Student: The target is a phage XkdN-like tail assembly chaperone (TAC) from Streptosporangiaceae, and the binder is a nanobody.

Target sequence: MNLISKDELWQVAADLPWEDVMLRRPPNGDVIGVMRLRGLTGAEVNEWQEQATEGNGKRRKQSKHAMALLVVKSTINEDGSQFFDAKDVLKVSQMPSYVLLQLTEVAMTLSGLGDDDEAKELIEGFVEGPSEGSTSD

Starting design: EVQLLESGGGEVQPGGSLRLSCAASGFTFSVWKMSWYRQAPGKQREWVSHIKSNGSTEYAESVKGRFTISRDNAKNTLYLQMSSLRAEDTAVYYCAREGFFRELFIIVWGQGTLVTVKP

Co-folded model of the target and the binder:
Amino acid sequence: MNLISKDELWQVAADLPWEDVMLRRPPNGDVIGVMRLRGLTGAEVNEWQEQATEGNGKRRKQSKHAMALLVVKSTINEDGSQFFDAKDVLKVSQMPSYVLLQLTEVAMTLSGLGDDDEAKELIEGFVEGPSEGSTSD
Amino acid sequence: EVQLLESGGGEVQPGGSLRLSCAASGFTFSVWKMSWYRQAPGKQREWVSHIKSNGSTEYAESVKGRFTISRDNAKNTLYLQMSSLRAEDTAVYYCAREGFFRELFIIVWGQGTLVTVKP
Repeated sequence: MNLISKDELWQVAADLPWEDVMLRRPPNGDVIGVMRLRGLTGAEVNEWQEQATEGNGKRRKQSKHAMALLVVKSTINEDGSQFFDAKDVLKVSQMPSYVLLQLTEVAMTLSGLGDDDEAKELIEGFVEGPSEGSTSD
Repeated sequence: EVQLLESGGGEVQPGGSLRLSCAASGFTFSVWKMSWYRQAPGKQREWVSHIKSNGSTEYAESVKGRFTISRDNAKNTLYLQMSSLRAEDTAVYYCAREGFFRELFIIVWGQGTLVTVKP
């Protein structure tokens, strides 16, 4: 097996994973629409972690925005452009918890954060209170 | 759309072997943790094994040493190699894509494939 060239590496870096997520209407589960999510770059992950973390690793009570921030950064239009802008974070944070958590799980997985205990704690610290849903599907 | 399609079930004698396959489509297979579950008649569906995106595996105690989970990311296919089969392994086996929020447990299921171990 040969070492990767720079050109090969840049091609890998250009192809972020993505997935279309079907939004479903409770309680009957009808599909009401589709959102496209992509994985984040390393720089975007760093930015997300900084925005969600109170310096030196202390958890922030505002970690509720950690999920919304991640969803906002990860959601794209069909042409790859950003679906949300930064001012949408508050509106996204106010989405039904079931929907927000479903989108967050896909977003974290696409960015390789699904097995990252530190990233999961940042999100799970948000749900320490009563907002952790018990939904399944 | 995410779809999972199991195959490879059938009848087998005790001590025999069988290999299950699960064809995945509609998502980036390589980044997801994939699992096998099974449901015997009259029982709850139970976890059998999972394989993470990095290739690490875990097994239910009842199948350790007899079953091997694997994945082929180039073919978007999950496998379960079953050996030393016993009557209690008779069940419908399900391929699953699992999330990591256990409390919200959003699983995409396949339709299942029947394994029957005959005496």

How does this design sit?

Tutor: Every structure and binding effect here is computed rather than measured. Numbering is sequential, not an antibody scheme. From the binder's CDR3 loop, Phe100, Phe101, Leu104 and Ile106 lie along the target helix around Glu105, while Arg97 forms a salt bridge with target Glu19 on a strand. In CDR1, Trp32 reaches both strand and helix.

Student: Does the Trp32Thr replacement enhance binding?

Tutor: No, it greatly reduces predicted binding. The tryptophan hydrogen-bonds to target Glu19 and rests against Val106 and Thr109. The variant has no reliable pose, but threonine is probably too short to span that gap.

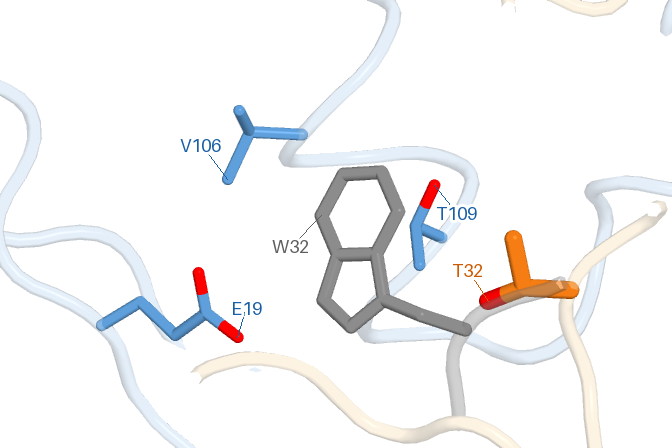
Trp32Thr near target Glu19, Val106 and Thr109, with the old side chain gray, the new one orange and target residues blue. Dashes in these pictures mark polar contacts in a single prediction; the discussion ignores those that don't recur across predictions.

Student: Does the nanobody bind better with Ser53Ile?

Tutor: No, it is predicted to bind worse. This CDR2 serine only grazes target Asp115, and the variant cannot be placed with confidence, so the contacts leave the loss unexplained.

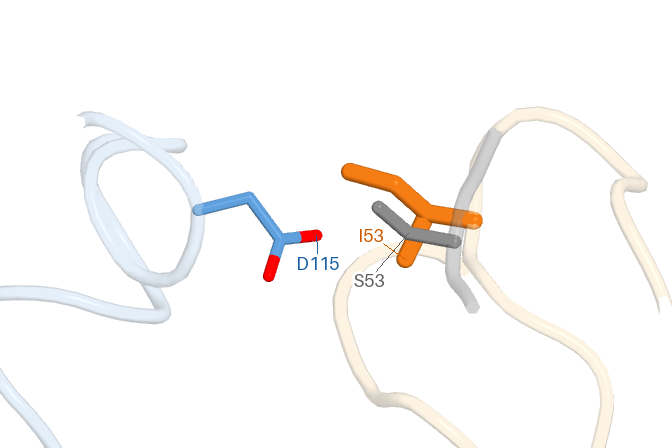
Ser53Ile beside target Asp115.

Student: True or false: Phe100His would impair recognition?

Tutor: True, modelled recognition suffers. The phenylalanine lies against target Glu105, Met108, Gly114 and Lys120. Histidine's placement is uncertain, but its smaller, more polar ring may cover that patch less well.

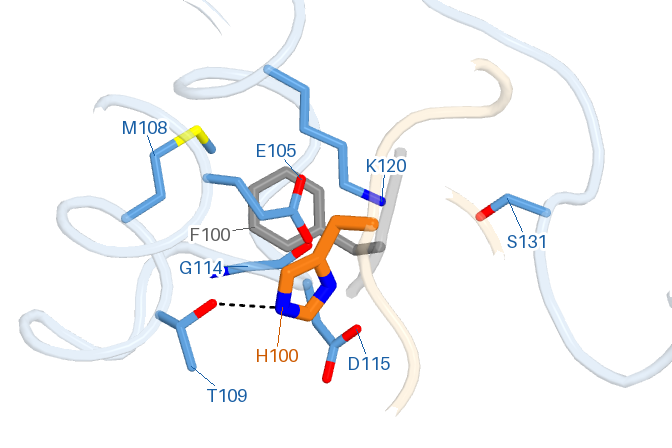
Phe100His with target Glu105, Met108, Gly114 and Lys120.

Student: Does Arg97Gln strengthen binding?

Tutor: No, predicted binding falls sharply, with no dependable pose. Neutral glutamine cannot keep the salt bridge to target Glu19, which suggests that this charge pair anchors the nanobody.

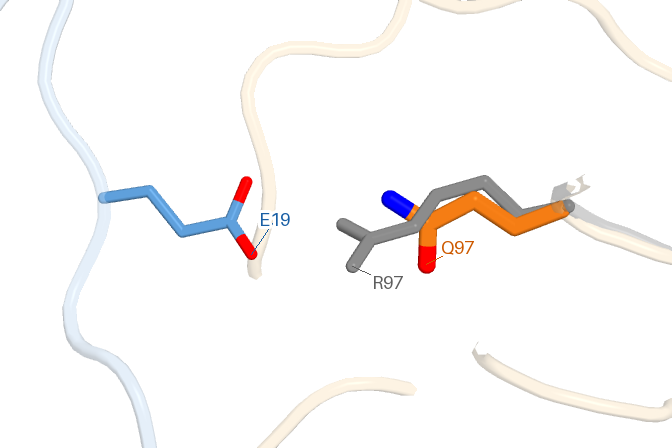
Arg97Gln laid onto the parent's pose, beside target Glu19.

Student: Is binding better with Thr28Asp?

Tutor: No, it is expected to be worse. This CDR1 threonine touches target Pro17 and hydrogen-bonds to the backbone of Trp18. The new arrangement is unclear, though a negative charge may be unwelcome so near target Glu19.

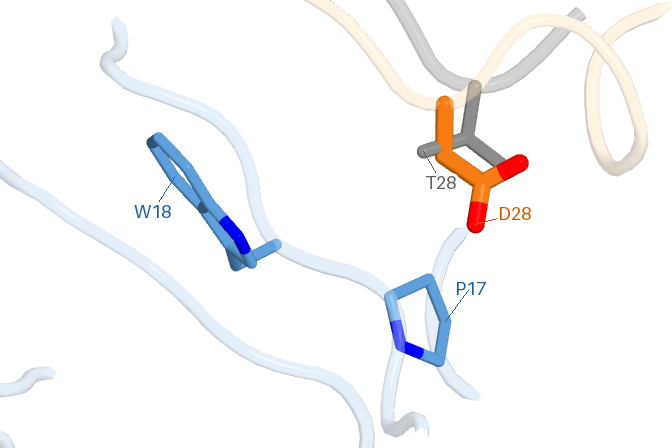
Thr28Asp beside target Pro17 and Trp18.

Student: Would Phe100Lys impair recognition?

Tutor: Yes, predicted recognition is impaired, and no clear pose emerges. Lysine, like histidine, is more polar than phenylalanine, so the patch around target Met108 seems to prefer a hydrophobic ring.

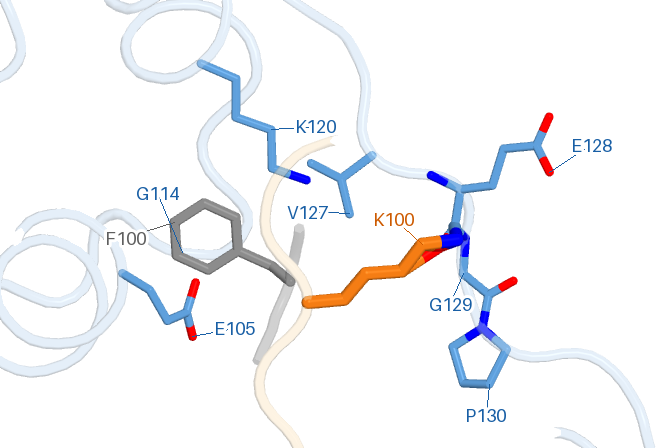
Phe100Lys with target Glu105, Gly114 and Lys120.

Student: Does Trp32Tyr enhance binding?

Tutor: No, computed binding drops steeply, leaving the pose uncertain. Being aromatic is apparently insufficient here: tryptophan's larger double ring may be needed to cover target Val106 and Thr109.

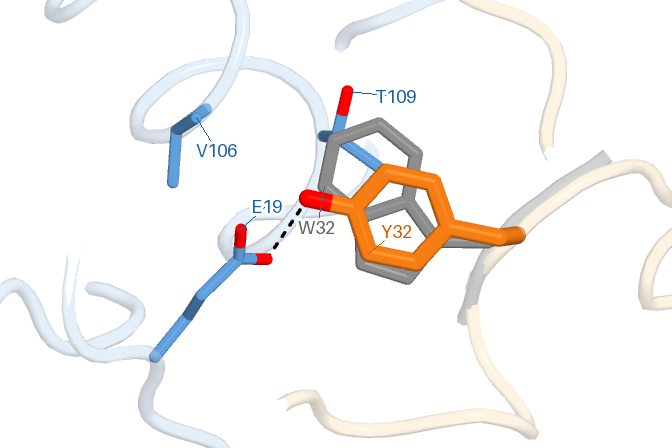
Trp32Tyr with target Glu19, Val106 and Thr109.

Student: Does it bind better with Thr28Tyr, Phe101Ser and Ile106Arg together?

Tutor: No, far worse in the prediction. The original residues respectively meet target Pro17 and Trp18, the helix around Thr104, and Gln102. With three replacements and no trustworthy pose, none can be singled out. The starting design remains the parent sequence.

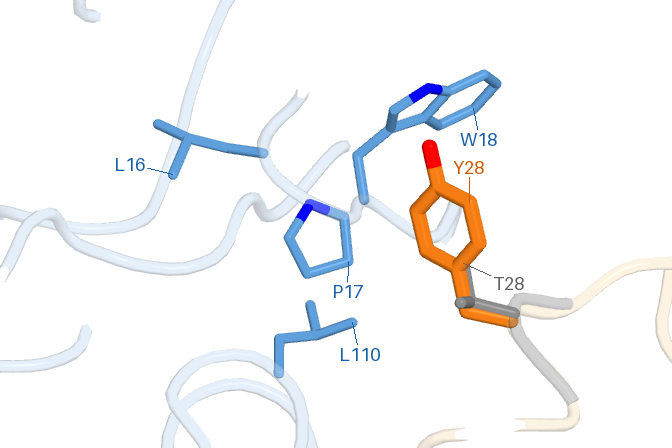
Thr28Tyr laid onto the parent's pose, near target Pro17, Trp18 and Leu110.

Student: True or false: Phe101Arg would impair recognition?

Tutor: False; predicted recognition improves greatly, and this becomes the parent sequence. Phenylalanine leans on target Leu101, Thr104, Glu105 and Ile123. Arginine keeps the backbone hydrogen bond to Glu105 and still lies against that residue and Leu101. It adds a salt bridge to target Glu105 and hydrogen bonds to Thr104 and the Leu101 backbone. Its long stem and charged tip probably satisfy both the greasy and polar parts of this site. Binder Phe105 also gains contact with target Leu101.

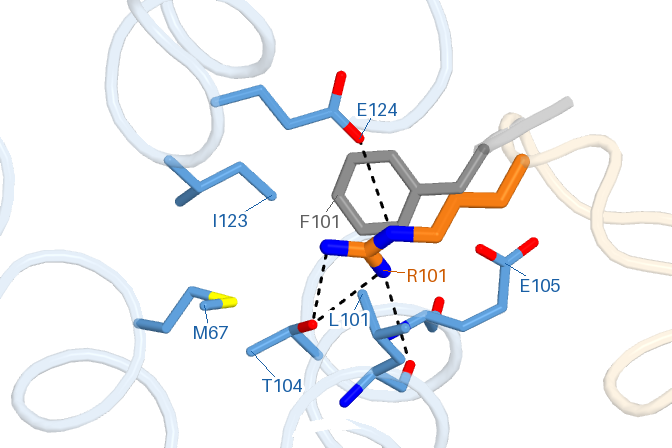
Phe101Arg with target Leu101, Thr104, Glu105 and Ile123.

Student: Does combining Trp32His, Arg97His and Arg101Tyr enhance binding?

Tutor: No, it greatly reduces predicted binding, and the variant has no convincing pose. This step removes the arginines paired with target Glu19 and Glu105, along with the large tryptophan ring. Any of these losses could contribute.

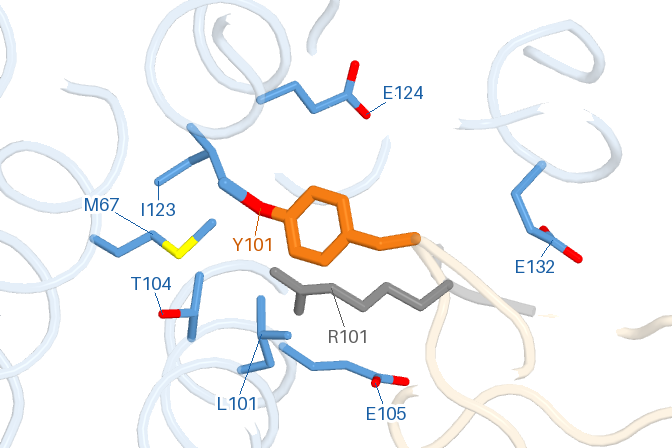
Arg101Tyr with target Leu101, Thr104 and Glu105.

Student: Is the target bound better with Gly99Tyr?

Tutor: No, modelled binding is much worse. This CDR3 glycine hydrogen-bonds through its backbone to target Glu105. The variant's pose is unresolved, but a bulky ring could crowd that close approach or reshape the loop.

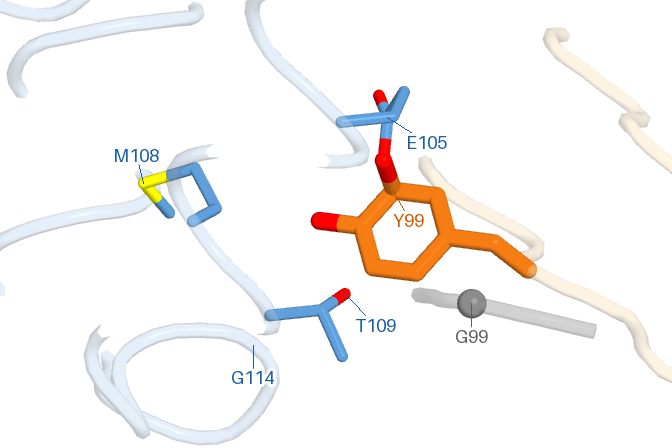
Gly99Tyr near target Glu105, Met108 and Thr109.

Student: Would Val31Leu, Arg97Gln and Arg101Ser together impair recognition?

Tutor: Yes, severely, according to the prediction, and no firm pose is found. Val31 in CDR1 only brushes target Thr109 and Leu110, whereas both arginines make salt bridges. Arg97Gln was already costly alone, so lost charge pairing is a plausible cause.

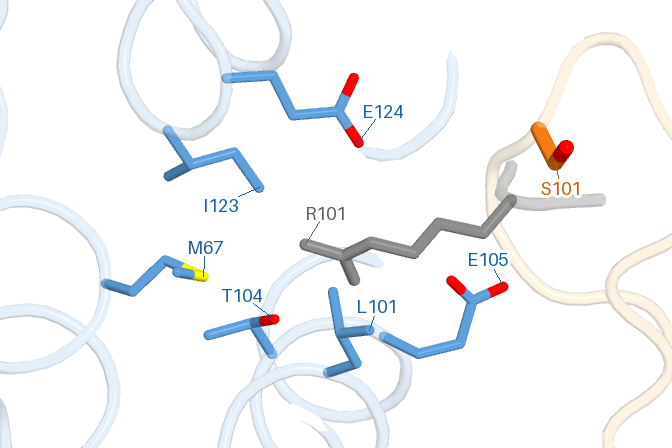
Arg101Ser laid onto the parent's pose, near target Leu101, Thr104 and Glu105.

Student: Does Arg101Ser alone enhance binding?

Tutor: No, it sharply reduces expected binding. Serine hardly reaches target Glu105, and arginine's salt bridge and hydrogen bonds disappear. The nanobody shifts: its Leu104 meets target Leu101, but its Phe105 leaves target Tyr98 and its Ile106 leaves target Glu105. The arginine thus appears to position its neighbours too.

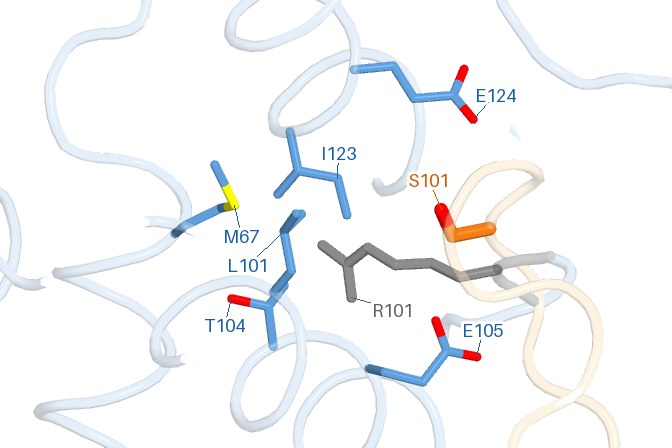
Arg101Ser with target Leu101, Thr104 and Glu105.

Student: Does it bind better with Val31Leu, Arg101Leu and Phe105Gly?

Tutor: No, it is predicted to bind far worse. Binder Leu31 reaches target Pro17 and Leu110. Leucine at binder position 101 touches target Glu105 and Glu124 and keeps the backbone hydrogen bond, but cannot form a salt bridge. Glycine gives up the ring's contacts with target Pro26, Tyr98, Leu101 and Gln102. Binder Thr28 and Trp32 also lose hydrogen bonds. The CDR3 losses probably dominate, although this step cannot separate them.

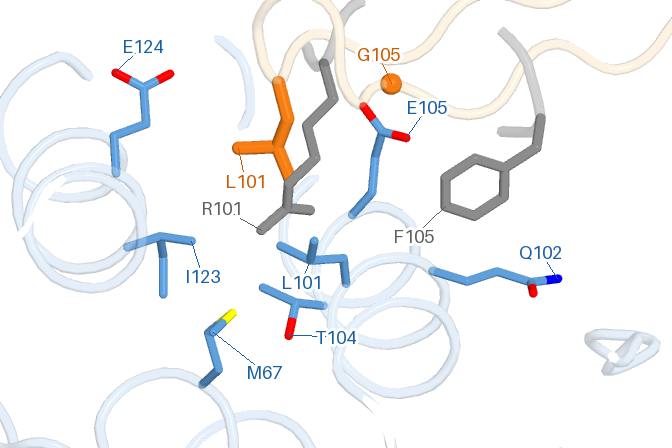
Arg101Leu and Phe105Gly with target Leu101, Gln102, Glu105 and Glu124.

Student: True or false: Gly99Asp, Phe100Asn and Arg101Gln would together impair recognition?

Tutor: True, computed recognition is badly impaired. All three parent residues hydrogen-bond through their backbones to target Glu105. No pose is reliable, but adding a negative charge and removing a positive one beside that glutamate is likely unfavorable, as is losing the ring.

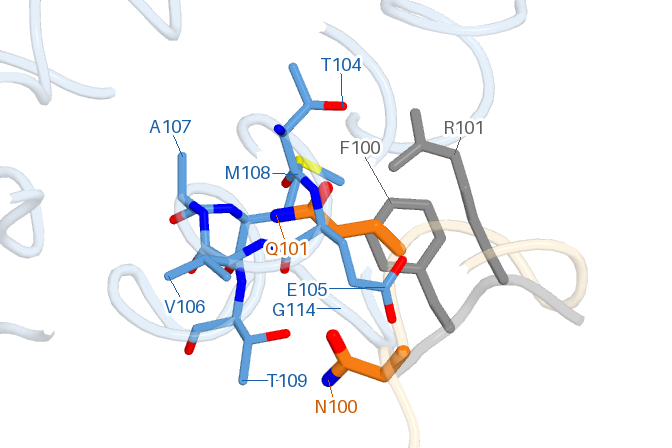
Arg101Gln and Phe100Asn laid onto the parent's pose, near target Thr104, Glu105 and Met108.

Student: Does Ile106Leu enhance binding?

Tutor: Yes, it enhances predicted binding and joins Arg101 in the parent sequence. Isoleucine at this CDR3 position contacts target Leu101 and Glu105; leucine keeps both and adds Gln102. Branching farther from the backbone may let it fit the helix more closely.

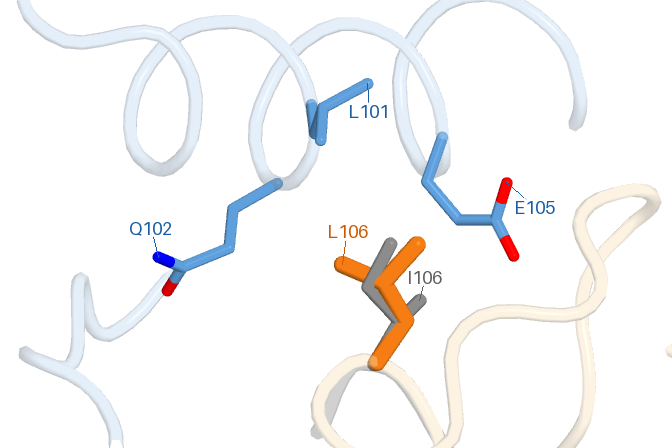
Ile106Leu with target Leu101, Gln102 and Glu105.

Student: Is binding better with Val31Leu, Lys33Asn and Glu58Gly?

Tutor: Yes, modelled binding is better, and all three are carried forward. Where valine only skimmed the surface, Leu31 settles against target Pro17 and Leu110. Binder positions 33 in CDR1 and 58 in CDR2 make no lasting target contact before or after. Meanwhile, binder Thr28 loses its hold on target Pro17 and Trp18, and binder Trp32 its hydrogen bond to target Glu19. Leucine's reach may explain the gain, but no step isolates it.

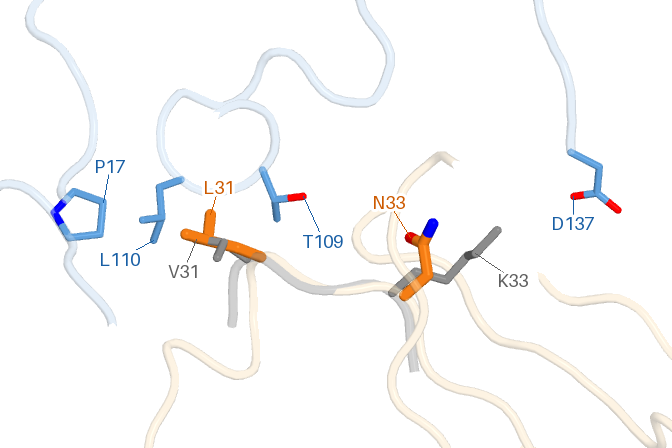
Val31Leu and Lys33Asn with target Pro17, Thr109 and Leu110.

Student: Which design is best overall?

Tutor: The one carrying Val31Leu, Lys33Asn, Glu58Gly, Phe101Arg and Ile106Leu. It is predicted to bind far better than the start, with a confidently modelled interface.

Final design: EVQLLESGGGEVQPGGSLRLSCAASGFTFSLWNMSWYRQAPGKQREWVSHIKSNGSTGYAESVKGRFTISRDNAKNTLYLQMSSLRAEDTAVYYCAREGFRRELFLIVWGQGTLVTVKP

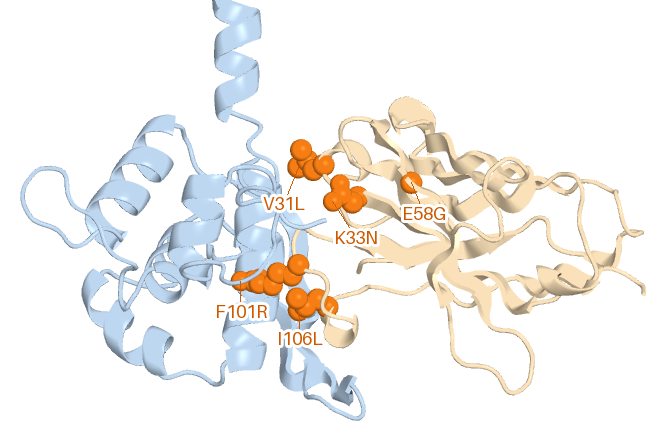
The final complex, with the target pale blue, the binder pale orange and side chains that differ from the start as orange spheres.

Student: What does this target want from a binder?

Tutor: The predictions favor an arginine for each of two target glutamates: binder Arg97 for Glu19, and binder Arg101 for Glu105, which also hydrogen-bonds to the binder's backbone at positions 99 to 101. Around these, they favor hydrophobic side chains on the binder: Trp32 over target Val106 and Thr109, Phe100 against target Met108, and Leu106 along the helix. Binder Leu31 and Phe105 look useful too, though their evidence comes from contacts and combined replacements. The predictions argue against swapping either arginine for a neutral residue, shrinking Trp32, putting bulk at Gly99, making position 100 polar, or placing aspartate at 28 or isoleucine at 53.